User: The target here is a DUF3368 domain-containing protein from an unclassified Candidatus Aminicenantes bacterium, and the binder is a nanobody. The site is mostly small, greasy side chains and loop backbone, with few charges. What makes that hard?

Model: Greasy side chains must fit closely against small, shallow neighbours, while the exposed backbone and the few charges still need polar partners. A binder that is all grease or all polarity leaves something unsatisfied. Structures and binding outcomes alike are a prediction model's reasonable guesses; nothing here is measured.

User: These are the sequences, with residues numbered sequentially along each chain.
Target: MPRTSDIVLDTCVISNFAHGGALAVLEGLPYAKIHITDIVSLEITRGIQCGRALLEAVPQAVRAGWLRQTGLKAGREKALFEALSGSCGLGEASSLAVAKARRFILASDDRMARTEAAGLGIRLTGTLGILAGAVRSGVCDPGAADTYLARMIEAGFFSPARSVREVLGDSL
Starting nanobody, the first reference: QVQLVESGGGLVQPRGSLRLSCAASGFKRKFFRMSWYRQAPGKEREMVSTIKILGGIINYSDSVKGRFTISRDNAKNTVYLHMNSLKPEDTAVYYCNALLFGGRPWGQGTQVTVSS

Folding the sequences together gives this model.
């Protein structure tokens, strides 16, 4: 059996999955637990209040129990958060701090957050990486993954690829 | 069409045990996750336990951890919830839920009542 890990998602990645109608894909992947921080949750709430209604799927996932919301622990996590918040947005800094302290995979698409993660030795993925993993593991087919990605791009995701199939071809 | 049928509910004394079953039928696509939820009167439905088919990953809510065990019979497409050390707070309708491509079907529920 492959070793399982927890994952924490920053605001942009969880938002992409909500906008793409693809939270079921994320839920089905073989992560041990799937997390967002309290700060990411607050940023989602602010997006809902600004009219981004599809983000309502995020608090619904928390109530359903498969998406875990967590606060920063005192000590190391808060110290890491403070240090990182000088170079990253608050949702990203909180996600990085949790990922480092608790040894979770980080899902982020932001260049600065990914650079910080690499420097901290954090295992990284992102929106495309999660979608490609879902196709490789059989959680969704390539056509469905491309449909989800197209919706994410329409909603504002600045994707490095136009299709998941392009990424699969590079990895096979 | 997918059907989930729960069974095994009933009346039990505190510290007693029950085993719930959820049998799945009528599906043409693979399941990715099977879960137990419960809803007590006047409360929101809450997750109790889940098992992901890929990787065999199991999770429990904090309120049942150490007392309840989820298991799966691969041959029968059946998921079980073994409930031990039952408390009056466990009184609820217990629902089976699945995640599959194209849907999240629910069972009709089975009543569990722990006498006070």
In that reference, the model finds no trustworthy pose, so Arg33 in CDR1 has no dependable contacts to describe. True or false: compared with the reference, Arg33Lys changes binding to the target very little.

Model: False; predicted binding improves, and this mutant becomes the reference. Lys33 now lies against the target's Glu27 and forms a salt bridge with it. Arginine is positive too, so charge alone doesn't explain the gain; perhaps the slimmer lysine fits better.

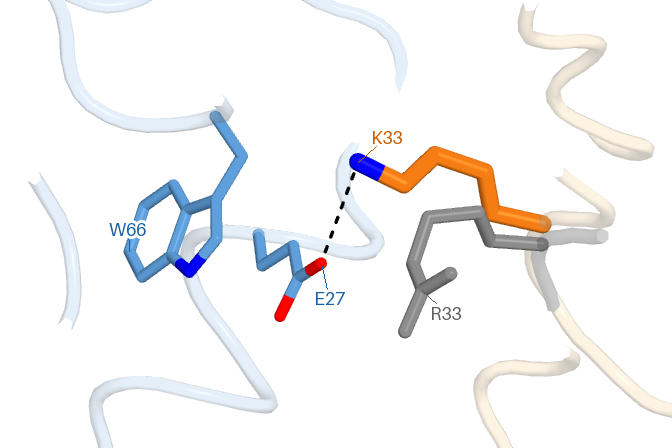
Arg33Lys in CDR1, with the old side chain in gray, the new one in orange, and target residues Glu27 and Trp66 in blue. The close-ups each come from a single predicted structure, whose polar contacts are dashed; a bond that most other predictions lack is treated as absent in the text.

User: Next, Leu54 in CDR2, which rests against the target's Pro30. True or false: Leu54Thr strengthens binding to the target.

Model: False; predicted binding gets much weaker, and the reference stays. The model loses its confident pose, so there are no new contacts to trust. Threonine is smaller and more polar than leucine, which probably suits a proline surface less well.

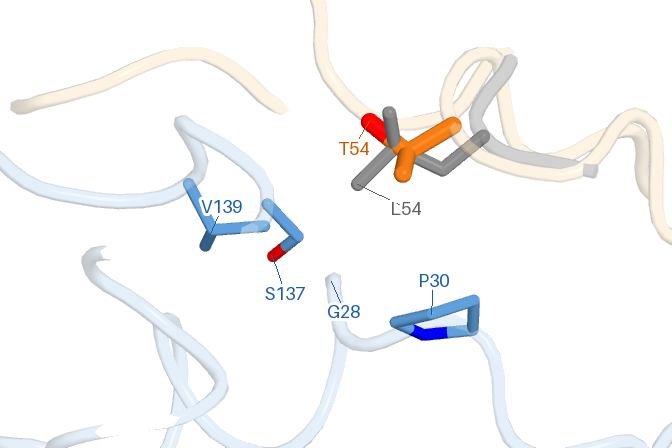
Leu54Thr in CDR2, near target residues Gly28, Pro30, Ser137 and Val139.

User: Now Gly103 in CDR3, which has no lasting contact with the target. Relative to the reference, would Gly103Thr be expected to raise or lower binding?

Model: Neither; predicted binding stays about the same, and the reference is kept. Thr103 finds no lasting contact either, so the added side chain probably contributes nothing useful.

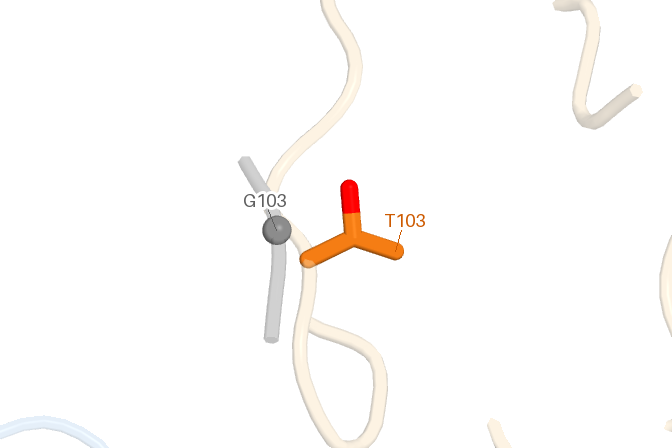
Gly103Thr in CDR3, with no target residue close enough to be drawn.

User: Hey, Leu100Thr: good idea or bad idea for binding? Leu100, also in CDR3, has no lasting contact with the target.

Model: Neither, really. Predicted binding holds about steady, and the reference doesn't change. Thr100 makes no lasting contact. Nearby, the binder's Phe101 swaps the target's Ala144 for Val139, an exchange that seems to balance out.

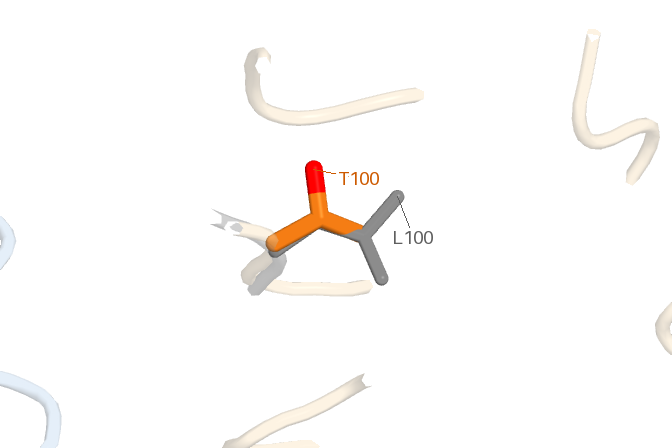
Leu100Thr in CDR3, with no target residue close enough to be drawn.

User: Two mutations together: Phe32Leu in CDR1 and Arg104Lys in CDR3. Phe32 packs against the target's Gly138 and Val139, and Arg104 has a salt bridge with its Glu27. True or false: Phe32Leu+Arg104Lys changes binding very little.

Model: False; predicted binding improves, and this double mutant is the new reference. Leu32 keeps Val139 and trades Gly138 for Gly28, while Lys104 keeps the salt bridge. A smaller greasy group may suit the glycines here, but the pair is tested together, so neither mutation can claim the gain.

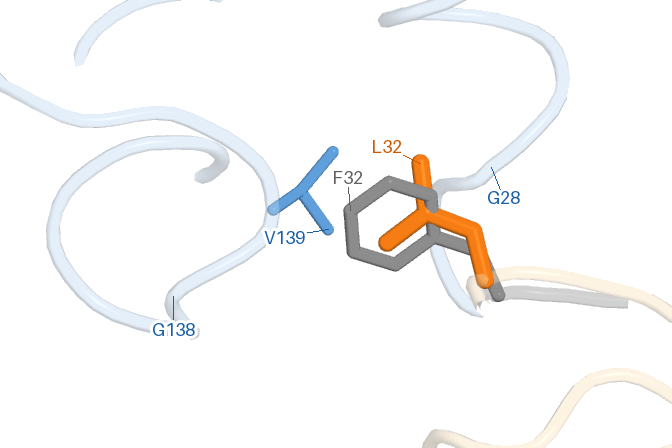
Phe32Leu in CDR1, near target residues Gly28, Gly138 and Val139.

User: Phe101 in CDR3 currently packs against the target's Cys140, Ala144 and Tyr148. True or false: Phe101Leu strengthens binding to the target.

Model: True; predicted binding improves, and the mutant becomes the reference. Leu101 keeps Cys140 but now reaches Ala24 and Val25 instead of Ala144 and Tyr148. Giving up an aromatic ring costs nothing overall, perhaps because the smaller leucine nestles better among small side chains.

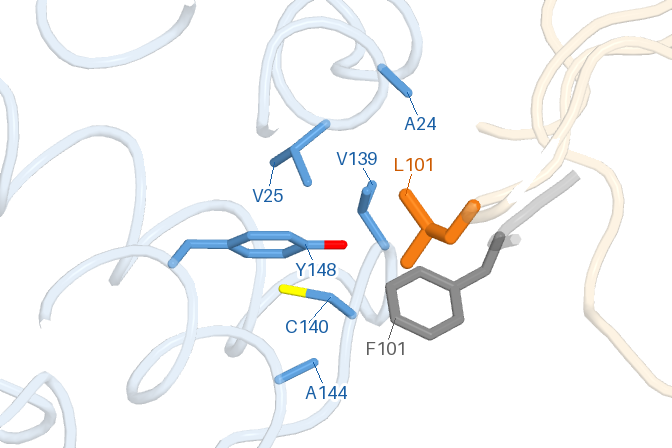
Phe101Leu in CDR3, near target residues Ala24, Val25, Val139, Cys140, Ala144 and Tyr148.

User: Back to Leu54, still resting on the target's Pro30. Relative to the reference, would Leu54Val be expected to raise or lower binding?

Model: Raise it, most likely; this mutant is the next reference. Val54 keeps Pro30 and adds the target's Val139. Valine is close to threonine in size but wholly nonpolar, so the contrast with the earlier Leu54Thr mutant hints that this spot wants grease, though the two are judged against different references.

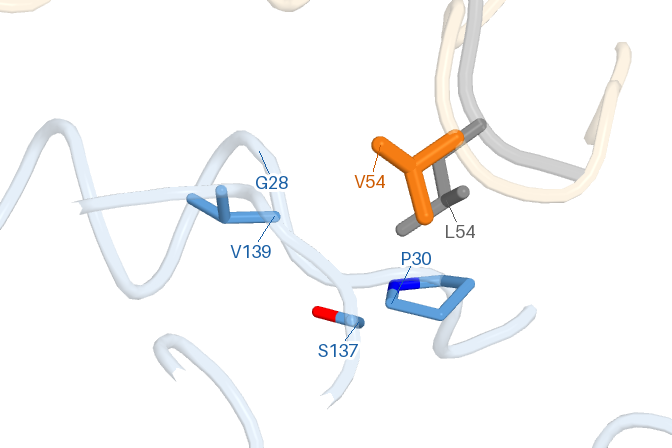
Leu54Val in CDR2, near target residues Gly28, Pro30, Ser137 and Val139.

User: Hey, Met34Tyr: good idea or bad idea for binding? Met34, in CDR1, has no lasting contact with the target.

Model: Neither, really. Predicted binding is about unchanged, and the reference stays. Tyr34 doesn't gain a lasting contact either, so its aromatic ring likely has no direct say at the interface.

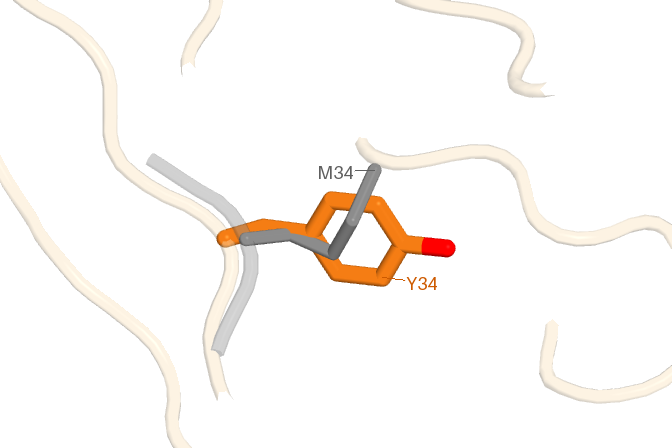
Met34Tyr in CDR1, with no target residue close enough to be drawn.

User: Three at once: Phe31Ile in CDR1, Ile57Val in CDR2 and Leu100Thr in CDR3. Phe31 has no lasting contact, Ile57 packs on the target's Thr4, Pro30 and Ala32, and Leu100 only grazes its Ala24. True or false: Phe31Ile+Ile57Val+Leu100Thr changes binding very little.

Model: False; predicted binding improves, and the triple mutant becomes the reference. Yet the contacts are the same as before: Val57 holds the same three residues, Thr100 still grazes Ala24, and Ile31 touches nothing lasting. The contacts don't explain the gain, and nothing here separates the three mutations.

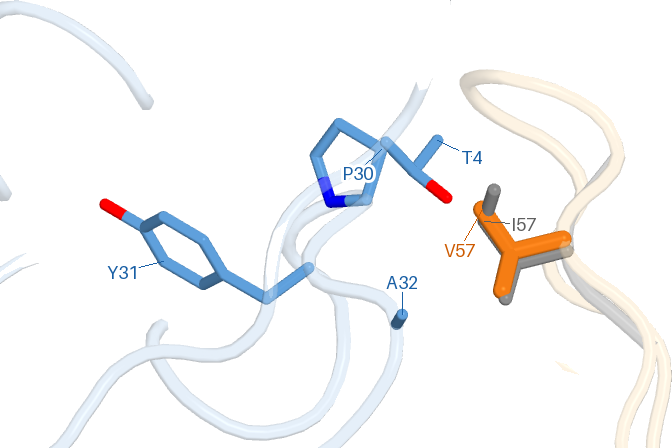
Ile57Val in CDR2, near target residues Thr4, Pro30, Tyr31 and Ala32.

User: Now Lys30His in CDR1 with Leu99Arg in CDR3. Lys30 hydrogen-bonds to the backbone of the target's Gly138, and Leu99 packs on its Ala24 and Glu27. True or false: Lys30His+Leu99Arg strengthens binding.

Model: False; predicted binding gets much weaker, and the reference stands. His30 loses the hydrogen bond. Arg99 still packs on Ala24 and Glu27 and gains a salt bridge with Glu27, but Lys104 loses its own, and Leu101 comes away from Ala24. Possibly the two positive side chains compete for one acid; how much each mutation costs is unclear.

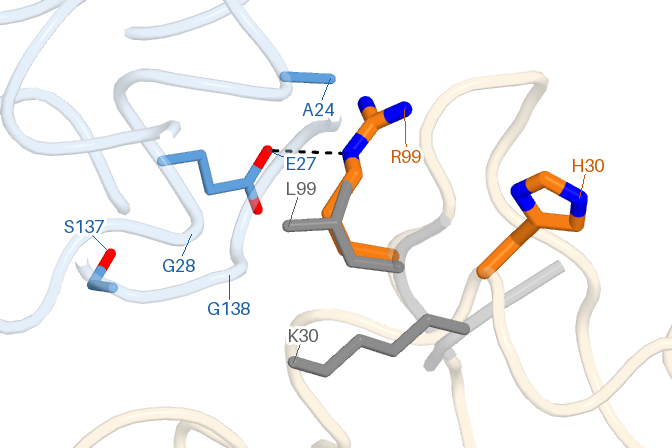
Lys30His in CDR1 and Leu99Arg in CDR3, near target residues Ala24, Glu27, Gly28, Ser137 and Gly138.

User: Another triple: Val54Asn and Asn59Asp in CDR2, and Leu101Gly in CDR3. Val54 packs on the target's Pro30 and Val139, Asn59 hydrogen-bonds to the backbone of its Ala32, and Leu101 packs on its Ala24, Val25 and Cys140. Relative to the reference, would Val54Asn+Asn59Asp+Leu101Gly be expected to raise or lower binding?

Model: Lower it, most likely, and the predicted loss is large; the reference is retained. Asn54 keeps Val139 and hydrogen-bonds to the backbone of Ser137, and Asp59 forms salt bridges with the target's Lys33 and Arg68. Gly101, however, touches nothing lasting. The new polar contacts apparently don't repay the lost greasy packing, though the three effects can't be separated.

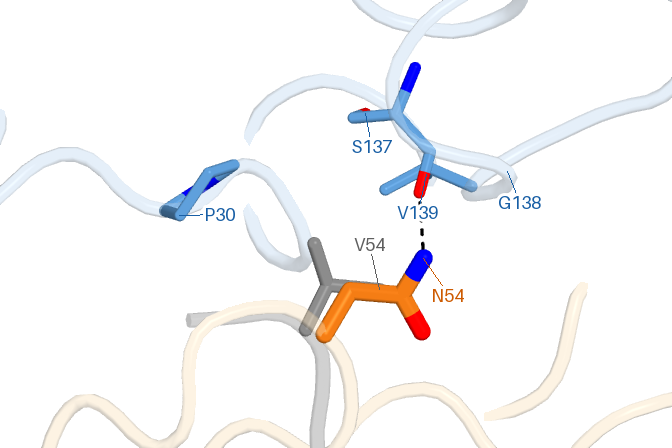
Val54Asn in CDR2, near target residues Pro30, Ser137, Gly138 and Val139.

User: Hey, Leu99Asn on its own: good idea or bad idea for binding? Leu99 packs on the target's Ala24 and Glu27.

Model: Bad idea; predicted binding drops, and the reference stays. Asn99 gains a hydrogen bond to Glu27 but gives up the packing, and the binder's Tyr37 loses its hydrogen bond to the backbone of the target's Ala64. A small polar side chain is probably a poor stand-in for leucine beside an alanine.

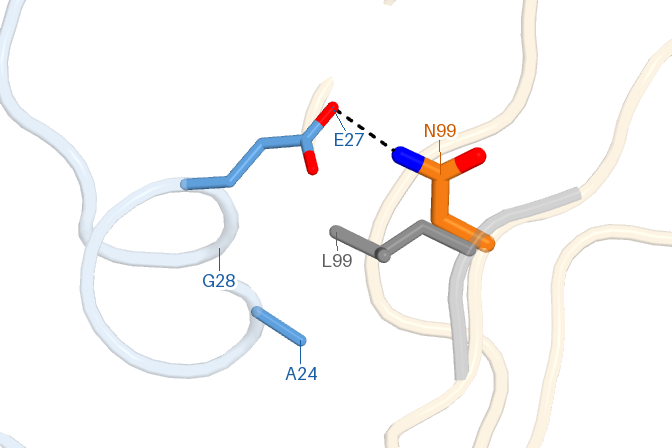
Leu99Asn in CDR3, near target residues Ala24, Glu27 and Gly28.

User: Two more in CDR3: Leu101Phe and Lys104Leu. Leu101 packs on the target's Ala24, Val25 and Cys140, and Lys104 has its salt bridge with Glu27. True or false: Leu101Phe+Lys104Leu changes binding very little.

Model: False; predicted binding deteriorates sharply, and the reference holds. Phe101 keeps all three neighbours and adds Val139 and Tyr148, but Leu104 makes no lasting contact, and Leu99 comes off Ala24. Losing a charge partner for Glu27 is a plausible cause, though Phe101 may share the blame.

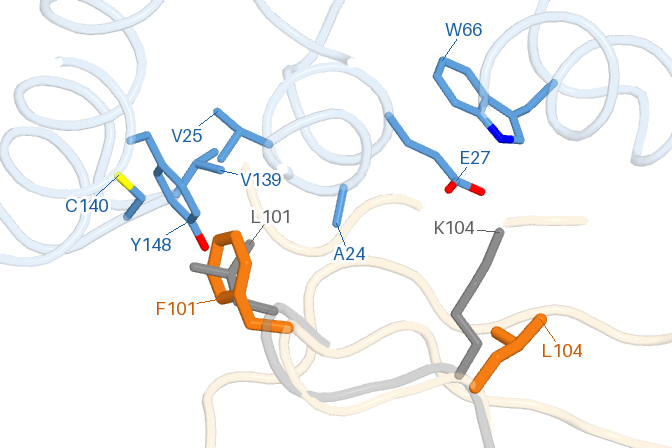
Leu101Phe and Lys104Leu in CDR3, near target residues Ala24, Val25, Glu27, Trp66, Val139, Cys140 and Tyr148.

User: Leu32Phe in CDR1 with Asn59Tyr in CDR2. Leu32 packs on the target's Gly28 and Val139, and Asn59 hydrogen-bonds to the backbone of Ala32. True or false: Leu32Phe+Asn59Tyr strengthens binding.

Model: False; predicted binding gets much weaker, and the reference is unchanged. Phe32 keeps only Val139. Tyr59 hydrogen-bonds to the backbone of Tyr31 and Ala32 and packs on Ala32 and Lys33, yet the binder's Tyr37 loses its hydrogen bond to the backbone of Ala64. Bulk at both positions may disturb the fit, but the contacts don't fully explain so large a drop, or divide it between the two.

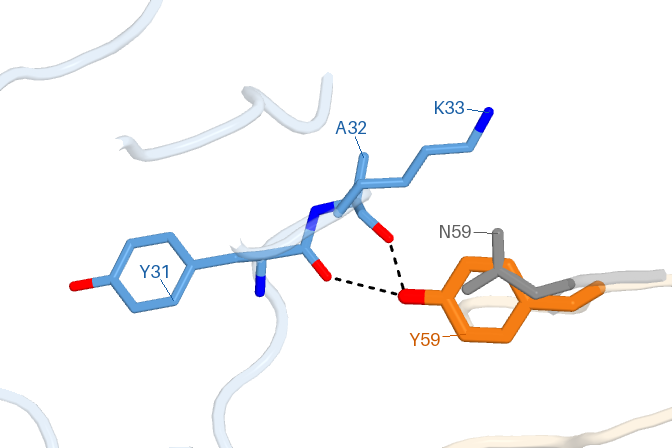
Asn59Tyr in CDR2, near target residues Tyr31, Ala32 and Lys33.

User: And Leu101Tyr, again starting from packing on the target's Ala24, Val25 and Cys140. Relative to the reference, would it be expected to raise or lower binding?

Model: Lower it, most likely, so the reference stays. Tyr101 hydrogen-bonds to the backbone of Val139 and Cys140, and Val54 picks up Ser137, but the packing by residue 101 is gone, as is Tyr37's hydrogen bond to the backbone of Ala64. Polar contacts again seem a weak substitute for a snug greasy side chain.

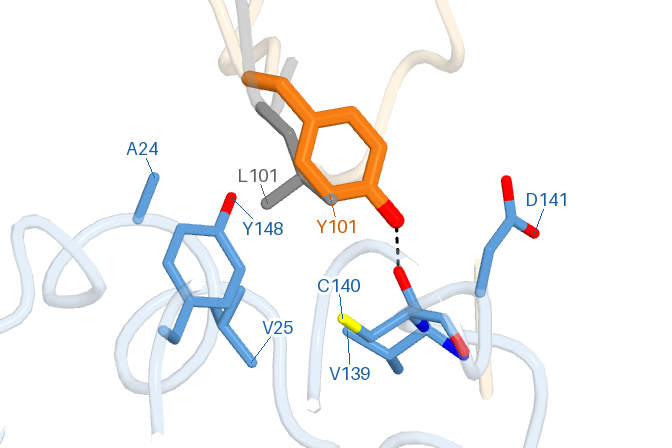
Leu101Tyr in CDR3, near target residues Ala24, Val25, Val139, Cys140, Asp141 and Tyr148.

User: So which design comes out on top, and what does this target want from a binder?

Model: The best is the Phe31Ile+Ile57Val+Leu100Thr mutant, which also carries the earlier gains. It is predicted to bind far better than the starting design, in a pose the model trusts.
Final design: QVQLVESGGGLVQPRGSLRLSCAASGFKRKILKMSWYRQAPGKEREMVSTIKIVGGVINYSDSVKGRFTISRDNAKNTVYLHMNSLKPEDTAVYYCNALTLGGKPWGQGTQVTVSS

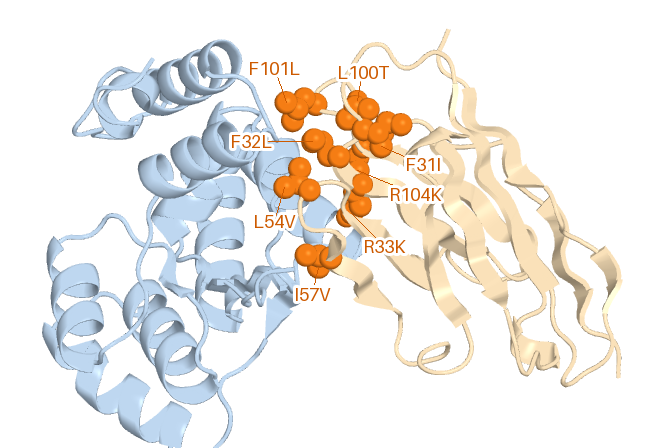
The whole final complex, with the target in pale blue, the nanobody in pale orange, and the side chains that differ from the start as orange spheres.

User: Which positions matter, and what should I avoid?

Model: The predictions favor compact greasy side chains at the centre. Position 101 wants leucine: phenylalanine and tyrosine each fare worse when tested alone against it, and glycine fails in company. Position 99 also wants leucine, since asparagine alone weakens predicted binding. Position 54 favors valine over leucine, and threonine there does badly. Leucine at 32 and valine at 57 belong to the best design, but only combined mutants test them.

Around that core, the target's Glu27 wants positive partners. Lysine works at 33 and 104, and arginine also makes the salt bridge at 104; removing that charge coincides with a large predicted loss, though alongside another mutation. Lys30, Lys52, Asn59 and Tyr37 hydrogen-bond to target backbone. Keeping them looks prudent, but Lys52 and Tyr37 are never mutated, and 30 and 59 change only in company.

Avoid trading greasy packing for a new polar contact, and don't assume that more contacts mean better predicted binding. Positions 34, 100 and 103 tolerate the single mutations tried, so they are less promising places to seek gains.